A binder for this site on a bacterial Holliday junction resolvase has to cover a chemically mixed surface. Leucines and aromatic rings lie among charged side chains, partly on helix and partly on loops, so the problem is to bury nonpolar area without leaving polar groups short of partners. All structures and effects described here came from computer predictions, and none was checked by experiment.

Target sequence: MTAITEDDLQIELPPGASARKLDDEKSHGLSHCMKAVDFIVELGDRLLFIEFKDPQHPASRPKDREKFIEKFLSGQIDTDLKTKYRDSFLYEWGLAQTRKPVYYFVLIGADALGAAELLIRTEALKRLLPIRGPGGKPWKQNFIAGCAVMNLEAWNRMLPGFPASRVGA

Starting binder sequence: MSTVARTILEEAGKSDSEDMRMLRGVIVIADRRGSSDDELLFVGGLFMTPEQYEELERKVEEAQ

Modelled complex:
């Protein structure tokens, strides 16, 4: 069984999938300025860029968890999520590794966030990373085919082929 | 340097924001690797507002 893990959040991958952690090491002159998603998963017909956010990590202080929830609800996290995707995409595009449709999934380890809050963030992220290019025309190259911001419950409901859990739970 | 790359760099040079600095860097790299005009316009669209992008396209058409 192949799985990817970030801190104590784990996602199991279906047979035939490959994954790599997107290291901070970059060969471009801009790599020290580029943000990155945590993992890239390659499937036969698509790529997944995956970001983990875990405010409930055991090492997190209660006030840090509260700050995350505030940033989430206010939308202050939206720019960070957008920039991580855009920079990761450009890095991979420069290496000719974005020839499949790319989906962006964000897994939030926060049980207190409900479906409405997740939907609001997902719709905001879609406005920042639209599936259509300027003027509503198709992008000239593959950029993004879809995105979602999910907690564990939503992830497992929407992506049952990629079960997510806490390690040691 | 392609005319499209030069046009994007001129437009991006009007601002010192982090996004425009990143755009300028990416365009230089892409142009040096022989990216097509459509690829360069694609990159421009990732960083520009719809209004900025429409103006970019107009300037590119005028230069052709």
């Amino acid at each position: 069984m192949t799985a990817i893990t970030e801190d104590d959040l784990q996602i199991e991958l279906p047979p035939g999938a490959s994954a790599r952690k997107l290291d901070d090491e970059k060969s471009h002159g801009l790599s020290h300025c580029m943000k990155a998603v945590d993992f890239i998963v390659e499937l036969g017909d698509r790529l997944l860029f995956i970001e983990f956010k875990d405010p409930q990590h055991p090492a997190s202080r209660p006030k840090d968890r509260e700050k995350f929830i505030e940033k989430f609800l206010s939308g202050q996290i939206d720019t960070d999520l957008k920039t991580k995707y855009r920079d990761s995409f450009l890095y991979e595009w420069g290496l000719a590794q974005t020839r499949k449709p790319v989906y962006y999934f964000v897994l939030i380890g926060a049980d207190a966030l409900g479906a409405a809050e997740l939907l609001i963030r997902t719709e905001a992220l879609k406005r920042l990373l639209p599936i259509r290019g300027p003027g509503g025309k198709p992008w000239k190259q593959n950029f993004i085919a879809g995105c979602a911001v999910m907690n564990l419950e939503a992830w497992n409901r929407m992506l049952p082929g990629f079960p997510a859990s806490r390690v040691g739970a | 340097m392609s005319t499209v790359a030069r046009t994007i760099l001129e437009e991006a040079g009007k601002s010192d924001s982090e996004d425009m600095r990143m755009l300028r860097g990416v365009i230089v790299i892409a142009d040096r690797r022989g990216s097509s005009d459509d690829e360069l316009l694609f990159v421009g669209g990732l960083f520009m507002t719809p209004e900025q992008y429409e103006e970019l396209e107009r300037k590119v058409e005028e230069a052709q």

The 64-residue minibinder met the target mainly through its second and third helices. Each variant was made from the working design, the best one up to that point, and compared with it.

The first variant was A30V+F47W. Binder Ala30, in helix 2, had no steady target contact, while Phe47, in helix 3, rested on target Arg86 and Leu90. Predicted binding was much weaker, and no reliable pose emerged. Both substitutions added bulk, so crowding was plausible, but neither could be singled out.

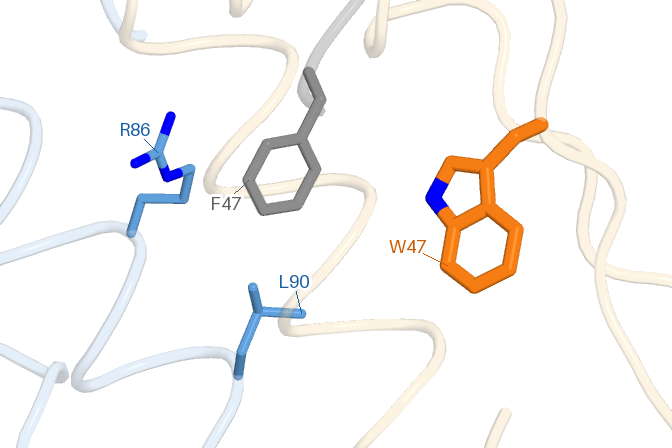
F47W near target Arg86 and Leu90, with the variant laid onto the earlier pose; in the close-ups the old side chain is gray, the new one orange and target residues blue. The close-ups each come from a single predicted structure, whose polar contacts are dashed; a bond that most other predictions lack is treated as absent in the text.

G45A+Y53F changed a helix 3 glycine that grazed target Pro134 and Trp139, and a helix 4 tyrosine that lay against Pro134. The pair was predicted to impair binding severely, leaving the binder's placement uncertain. The earlier contacts did not explain why adding a methyl and removing a hydroxyl cost so much.

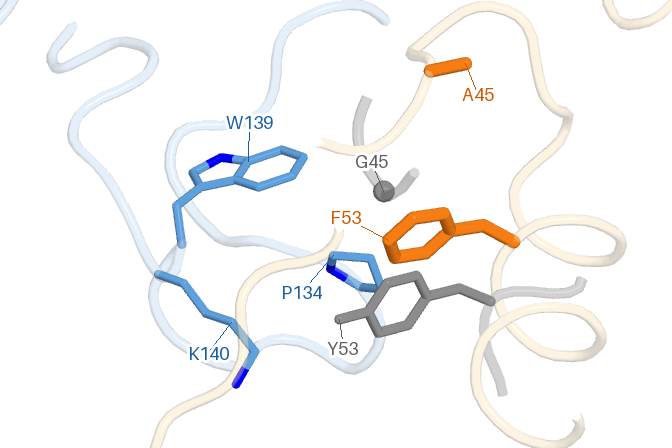
Y53F and G45A laid onto the earlier pose, with target Pro134, Trp139 and Lys140.

S35A removed the hydroxyl from a binder loop serine that only brushed target Trp93. The modelled interaction got stronger, and this became the working design. Ala35 made no steady target contact, so the benefit may have been indirect, perhaps through the shape of the loop between helices 2 and 3.

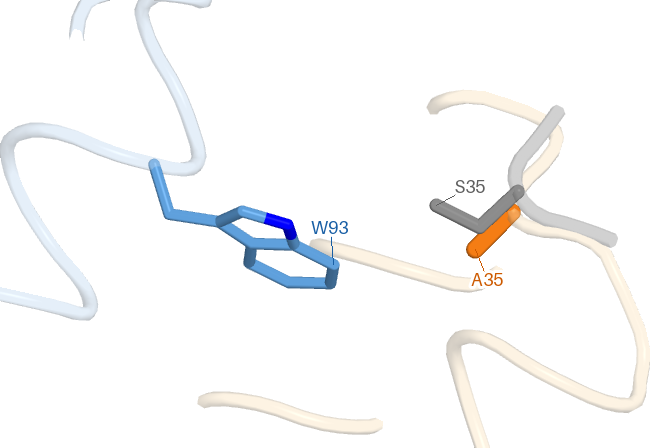
S35A beside target Trp93.

V26A shortened a helix 2 valine that had touched target Leu90 at the start but had no steady contact in the working design. This variant was predicted to bind more weakly and was dropped. Ala26 did reach Leu90, as did binder Val43, and binder Met22 exchanged target Cys33 for Leu30. However, binder Asp38 and Leu41 lost their packing against target Lys140. The smaller side chain may have let the binder settle differently, at the expense of the Lys140 loop.

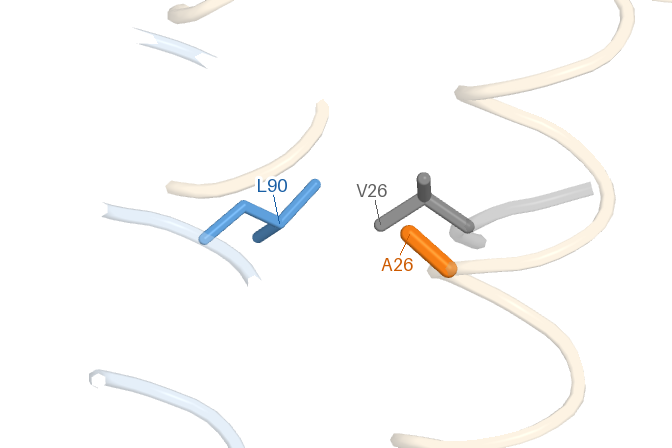
V26A beside target Leu90.

G45V+L46F altered neighbours in helix 3. Gly45 lay at the fringe of target Pro134 and Trp139, and Leu46 nestled among Arg86, Leu90, Trp139 and Phe143. Predicted binding fell sharply, with no dependable model of the complex. A branched side chain in place of glycine, or a rigid ring in place of leucine, could have overfilled this region.

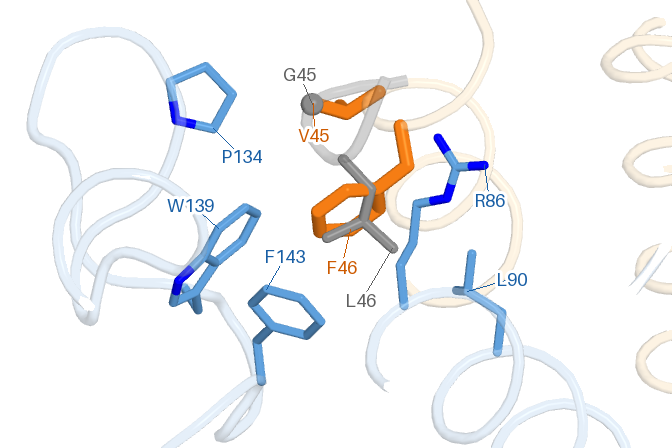
L46F and G45V with target Arg86, Leu90, Pro134, Trp139 and Phe143.

In E39Y+F47E, binder Glu39 of helix 3, which leaned on target Trp93, became aromatic, while Phe47, on Arg86 and Leu90, became acidic. The modelled interaction got far weaker, and the binder found no convincing position. A glutamate might in principle pair with Arg86, but it would cover Leu90 poorly. The tyrosine could also have contributed.

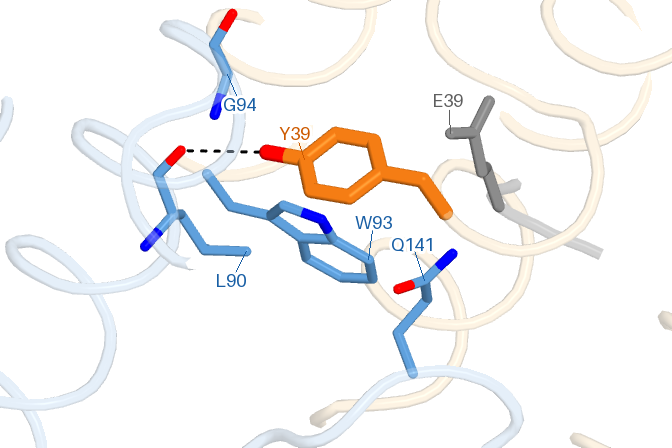
E39Y with target Leu90, Trp93, Gly94 and Gln141.

F42Y added a hydroxyl to the helix 3 ring that sat among target Phe89, Trp93, Trp139, Gln141 and Phe143. This alone was predicted to impair binding greatly, and no trustworthy pose remained. The ring's tip may have pointed into a space with neither room nor a hydrogen-bond partner for the oxygen.

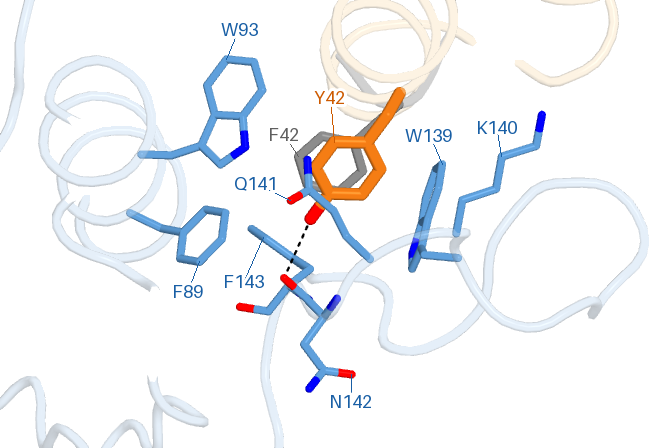
F42Y among target Phe89, Trp93, Trp139, Lys140, Gln141, Asn142 and Phe143.

V43T+P50S introduced hydroxyls at binder Val43, which touched target Trp93 from helix 3, and at Pro50 in helix 4, which skimmed Pro134. The variant was predicted to bind much more weakly and could not be placed reliably. Threonine has roughly valine's shape but would put a polar group against the indole, while losing proline could have loosened the start of helix 4.

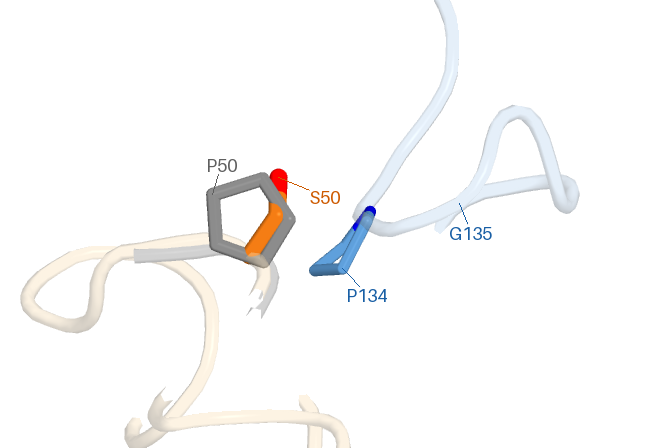
P50S laid onto the earlier pose, near target Pro134 and Gly135.

F42E+G45A replaced the binder ring in the target's aromatic cluster with an acid, and added a methyl where glycine had grazed Pro134 and Trp139. Predicted binding was stronger, and both substitutions entered the working design. Glu42 no longer reached Phe89 or Trp93, but lay along Trp139, Lys140 and Phe143 and hydrogen-bonded to the backbone of Lys140 and Gln141. Ala45 settled against Pro134 and Trp139. Elsewhere, binder Arg21 gained target Cys33 and binder Met22 gained Leu30 and Asp87, while binder Leu41 left Lys140.

A flexible side chain ending in a carboxylate could plausibly satisfy the loop's backbone NH groups in a way that neither phenylalanine nor tyrosine could, although the credit belonged to the pair. The result also showed that Ala45 was acceptable here, hinting that the earlier loss with G45A+Y53F came from Phe53 or from the different surroundings.

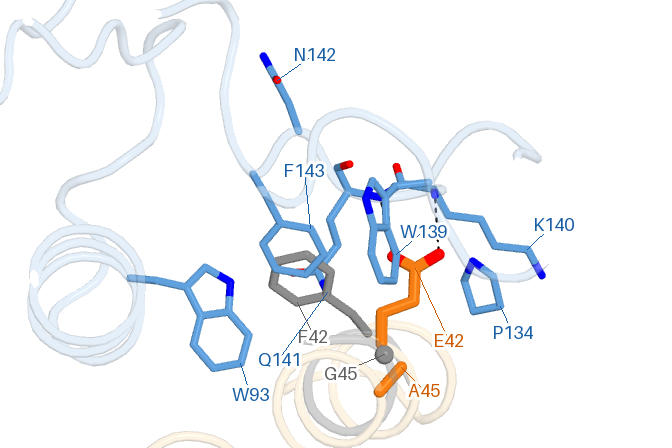
F42E and G45A with target Trp93, Pro134, Trp139, Lys140, Gln141, Asn142 and Phe143.

M22Q+E42R changed binder Met22, which spanned target Leu30, Cys33, Met34 and Asp87 from helix 2, and reversed the charge of Glu42 at the Lys140 loop. The modelled interaction weakened drastically, with no credible pose. Arginine cannot accept hydrogen bonds from backbone NH groups and would bring positive charge near Lys140. Glutamine may also have suited the largely nonpolar patch less well than methionine.

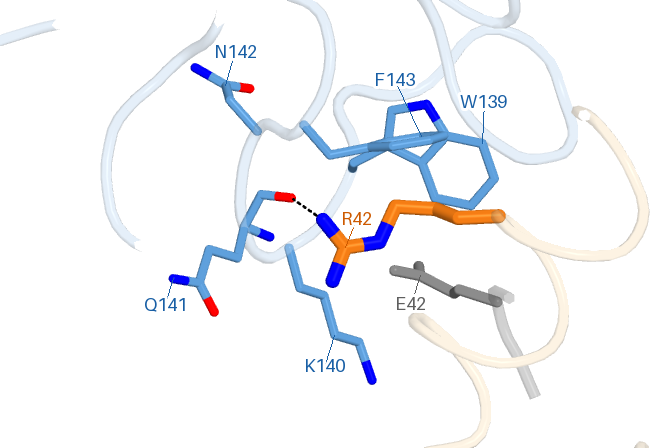
E42R with target Trp139, Lys140, Gln141, Asn142 and Phe143.

R21Y+F47D involved binder Arg21, lying against target Cys33 from helix 2, and again Phe47, over Arg86 and Leu90. Predicted binding was far weaker, and the arrangement of the complex was unresolved. Aspartate would probably leave Leu90 poorly covered. Tryptophan, glutamate and aspartate at position 47 had all accompanied large losses, which suggested a good fit for phenylalanine, but each had come with another substitution.

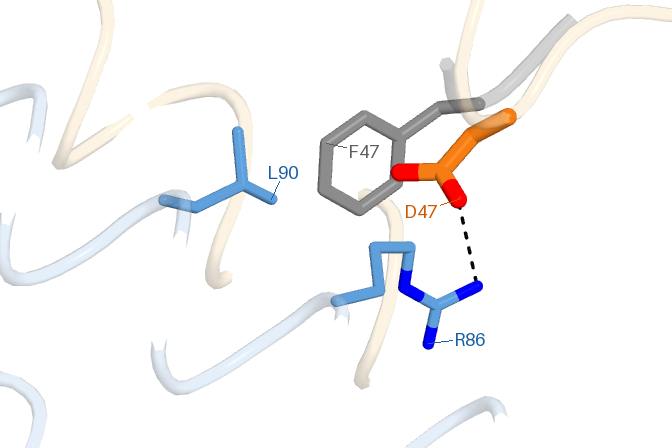
F47D near target Arg86 and Leu90.

E39M+Y53W replaced binder Glu39, which by then touched target Trp93 and Gln141 and made a backbone hydrogen bond to Gln141, and enlarged Tyr53 beside Pro134. The combination was predicted to impair binding heavily. Both new side chains kept the old packing partners, but the hydrogen bond disappeared. So did the packing of binder Arg21 on target Cys33, Val26 on Trp93 and Glu42 on Phe143. These scattered losses suggested a shift of the whole binder, which either substitution might have caused.

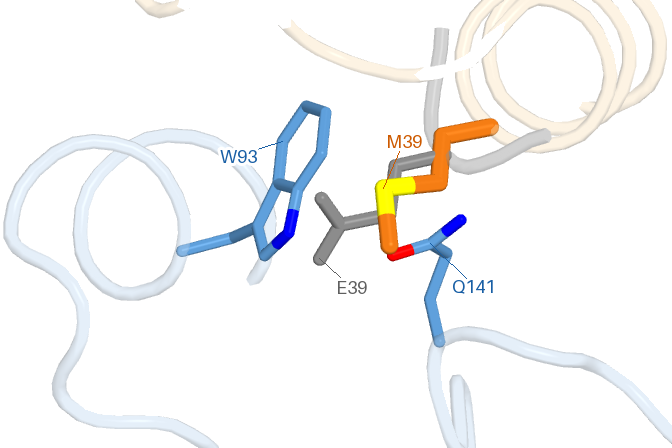
E39M beside target Trp93 and Gln141.

D38T removed the charge from a helix 3 aspartate that packed against target Lys140 and formed a salt bridge with it. Predicted binding was essentially unchanged, and the working design kept Asp38. Threonine preserved the packing without the ion pair, which may have been worth little because water competes well for exposed charges.

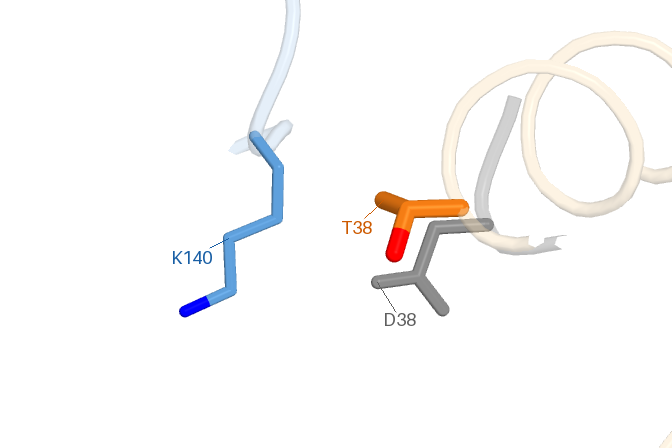
D38T beside target Lys140.

I29L+L46I swapped isomers at both positions. Binder Ile29, in helix 2, touched target Leu30 and Gly94, while Leu46 sat among Arg86, Leu90, Pro130, Trp139 and Phe143. The variant was predicted to bind more tightly and became the working design. Leu29 lay against Tyr91, Gly94 and Leu95, and Ile46 kept the same partners as leucine. Binder Arg33 gained target Ala96, while binder Glu39 lost Trp93 and Tyr53 lost Pro134. Moving the branch point at position 29 may have improved the fit along the target helix, though neither substitution was tried alone.

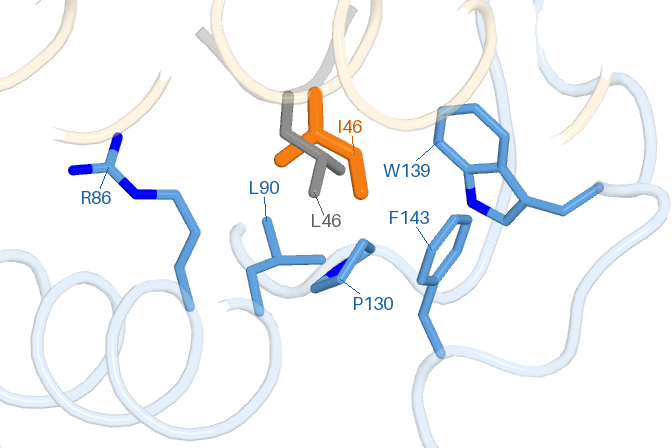
L46I among target Arg86, Leu90, Pro130, Trp139 and Phe143.

D19A+E39F removed two binder acids: Asp19 in helix 2, salt-bridged to target Arg86, and Glu39, which lay against Gln141 and kept its backbone hydrogen bond there. The modelled interaction got much weaker, and no firm pose was found. Losing the ion pair and putting a ring beside Gln141 were both possible causes.

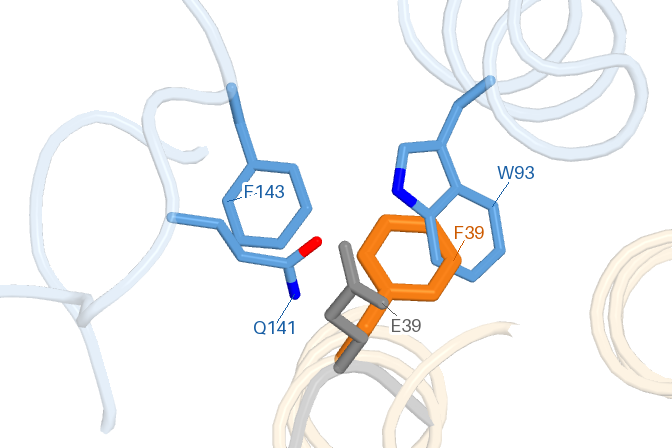
E39F laid onto the earlier pose, with target Trp93, Gln141 and Phe143.

E39L changed only the binder glutamate next to target Gln141. Predicted binding was again far weaker. Leu39 still touched Gln141 but lacked the backbone hydrogen bond. Binder Glu42 gained packing on Gln141 and Tyr53 regained Pro134, whereas binder Arg21 lost target Cys33 and Met22 lost Leu30 and Asp87. With no second substitution to blame, this implicated position 39 itself. Consistent with the tyrosine, methionine and phenylalanine variants, glutamate's polarity or charge may have helped hold the binder in register with this loop.

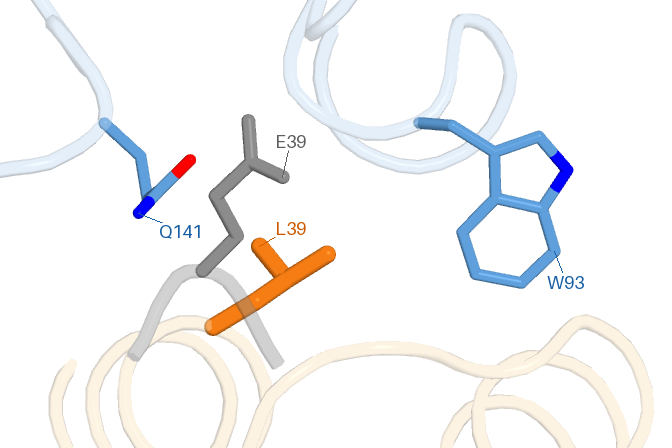
E39L beside target Trp93 and Gln141.

The best design overall carried I29L+S35A+F42E+G45A+L46I. It was predicted to bind far more tightly than the starting binder, and its interface was modelled with confidence.

Final binder sequence: MSTVARTILEEAGKSDSEDMRMLRGVIVLADRRGASDDELLEVGAIFMTPEQYEELERKVEEAQ

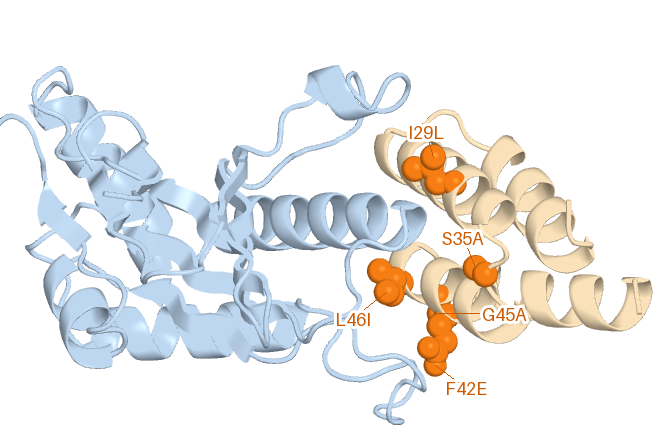
The final complex, with the target pale blue, the binder pale orange and the side chains that differ from the start as orange spheres.

For this target, the predictions favor a closely fitted nonpolar centre with polar contacts at its edges. Binder Val26, Leu29, Ala30, Val43, Ile46 and Phe47 covered the target helix from Arg86 to Leu95, with Ala45 against Trp139 and Met22 on the patch around Leu30 and Met34. The Lys140 and Gln141 loop was best served by glutamates at binder positions 39 and 42, the latter bonding to the target backbone. Binder Asp19 paired with target Arg86, and binder Arg33 bonded to the backbone of Trp93 and Gly94, although neither was tested alone. Position 38 accepted aspartate or threonine, and alanine was preferred to serine at loop position 35.

The clearest things to avoid, judging by the predictions for single substitutions, were leucine at binder position 39, tyrosine at 42 and alanine at 26. Paired substitutions argued more tentatively against other hydrophobic residues at 39, positive charge at 42, extra bulk at 30, 45 and 46, polar replacements at 22 and 43, and giving up Phe47 or Tyr53.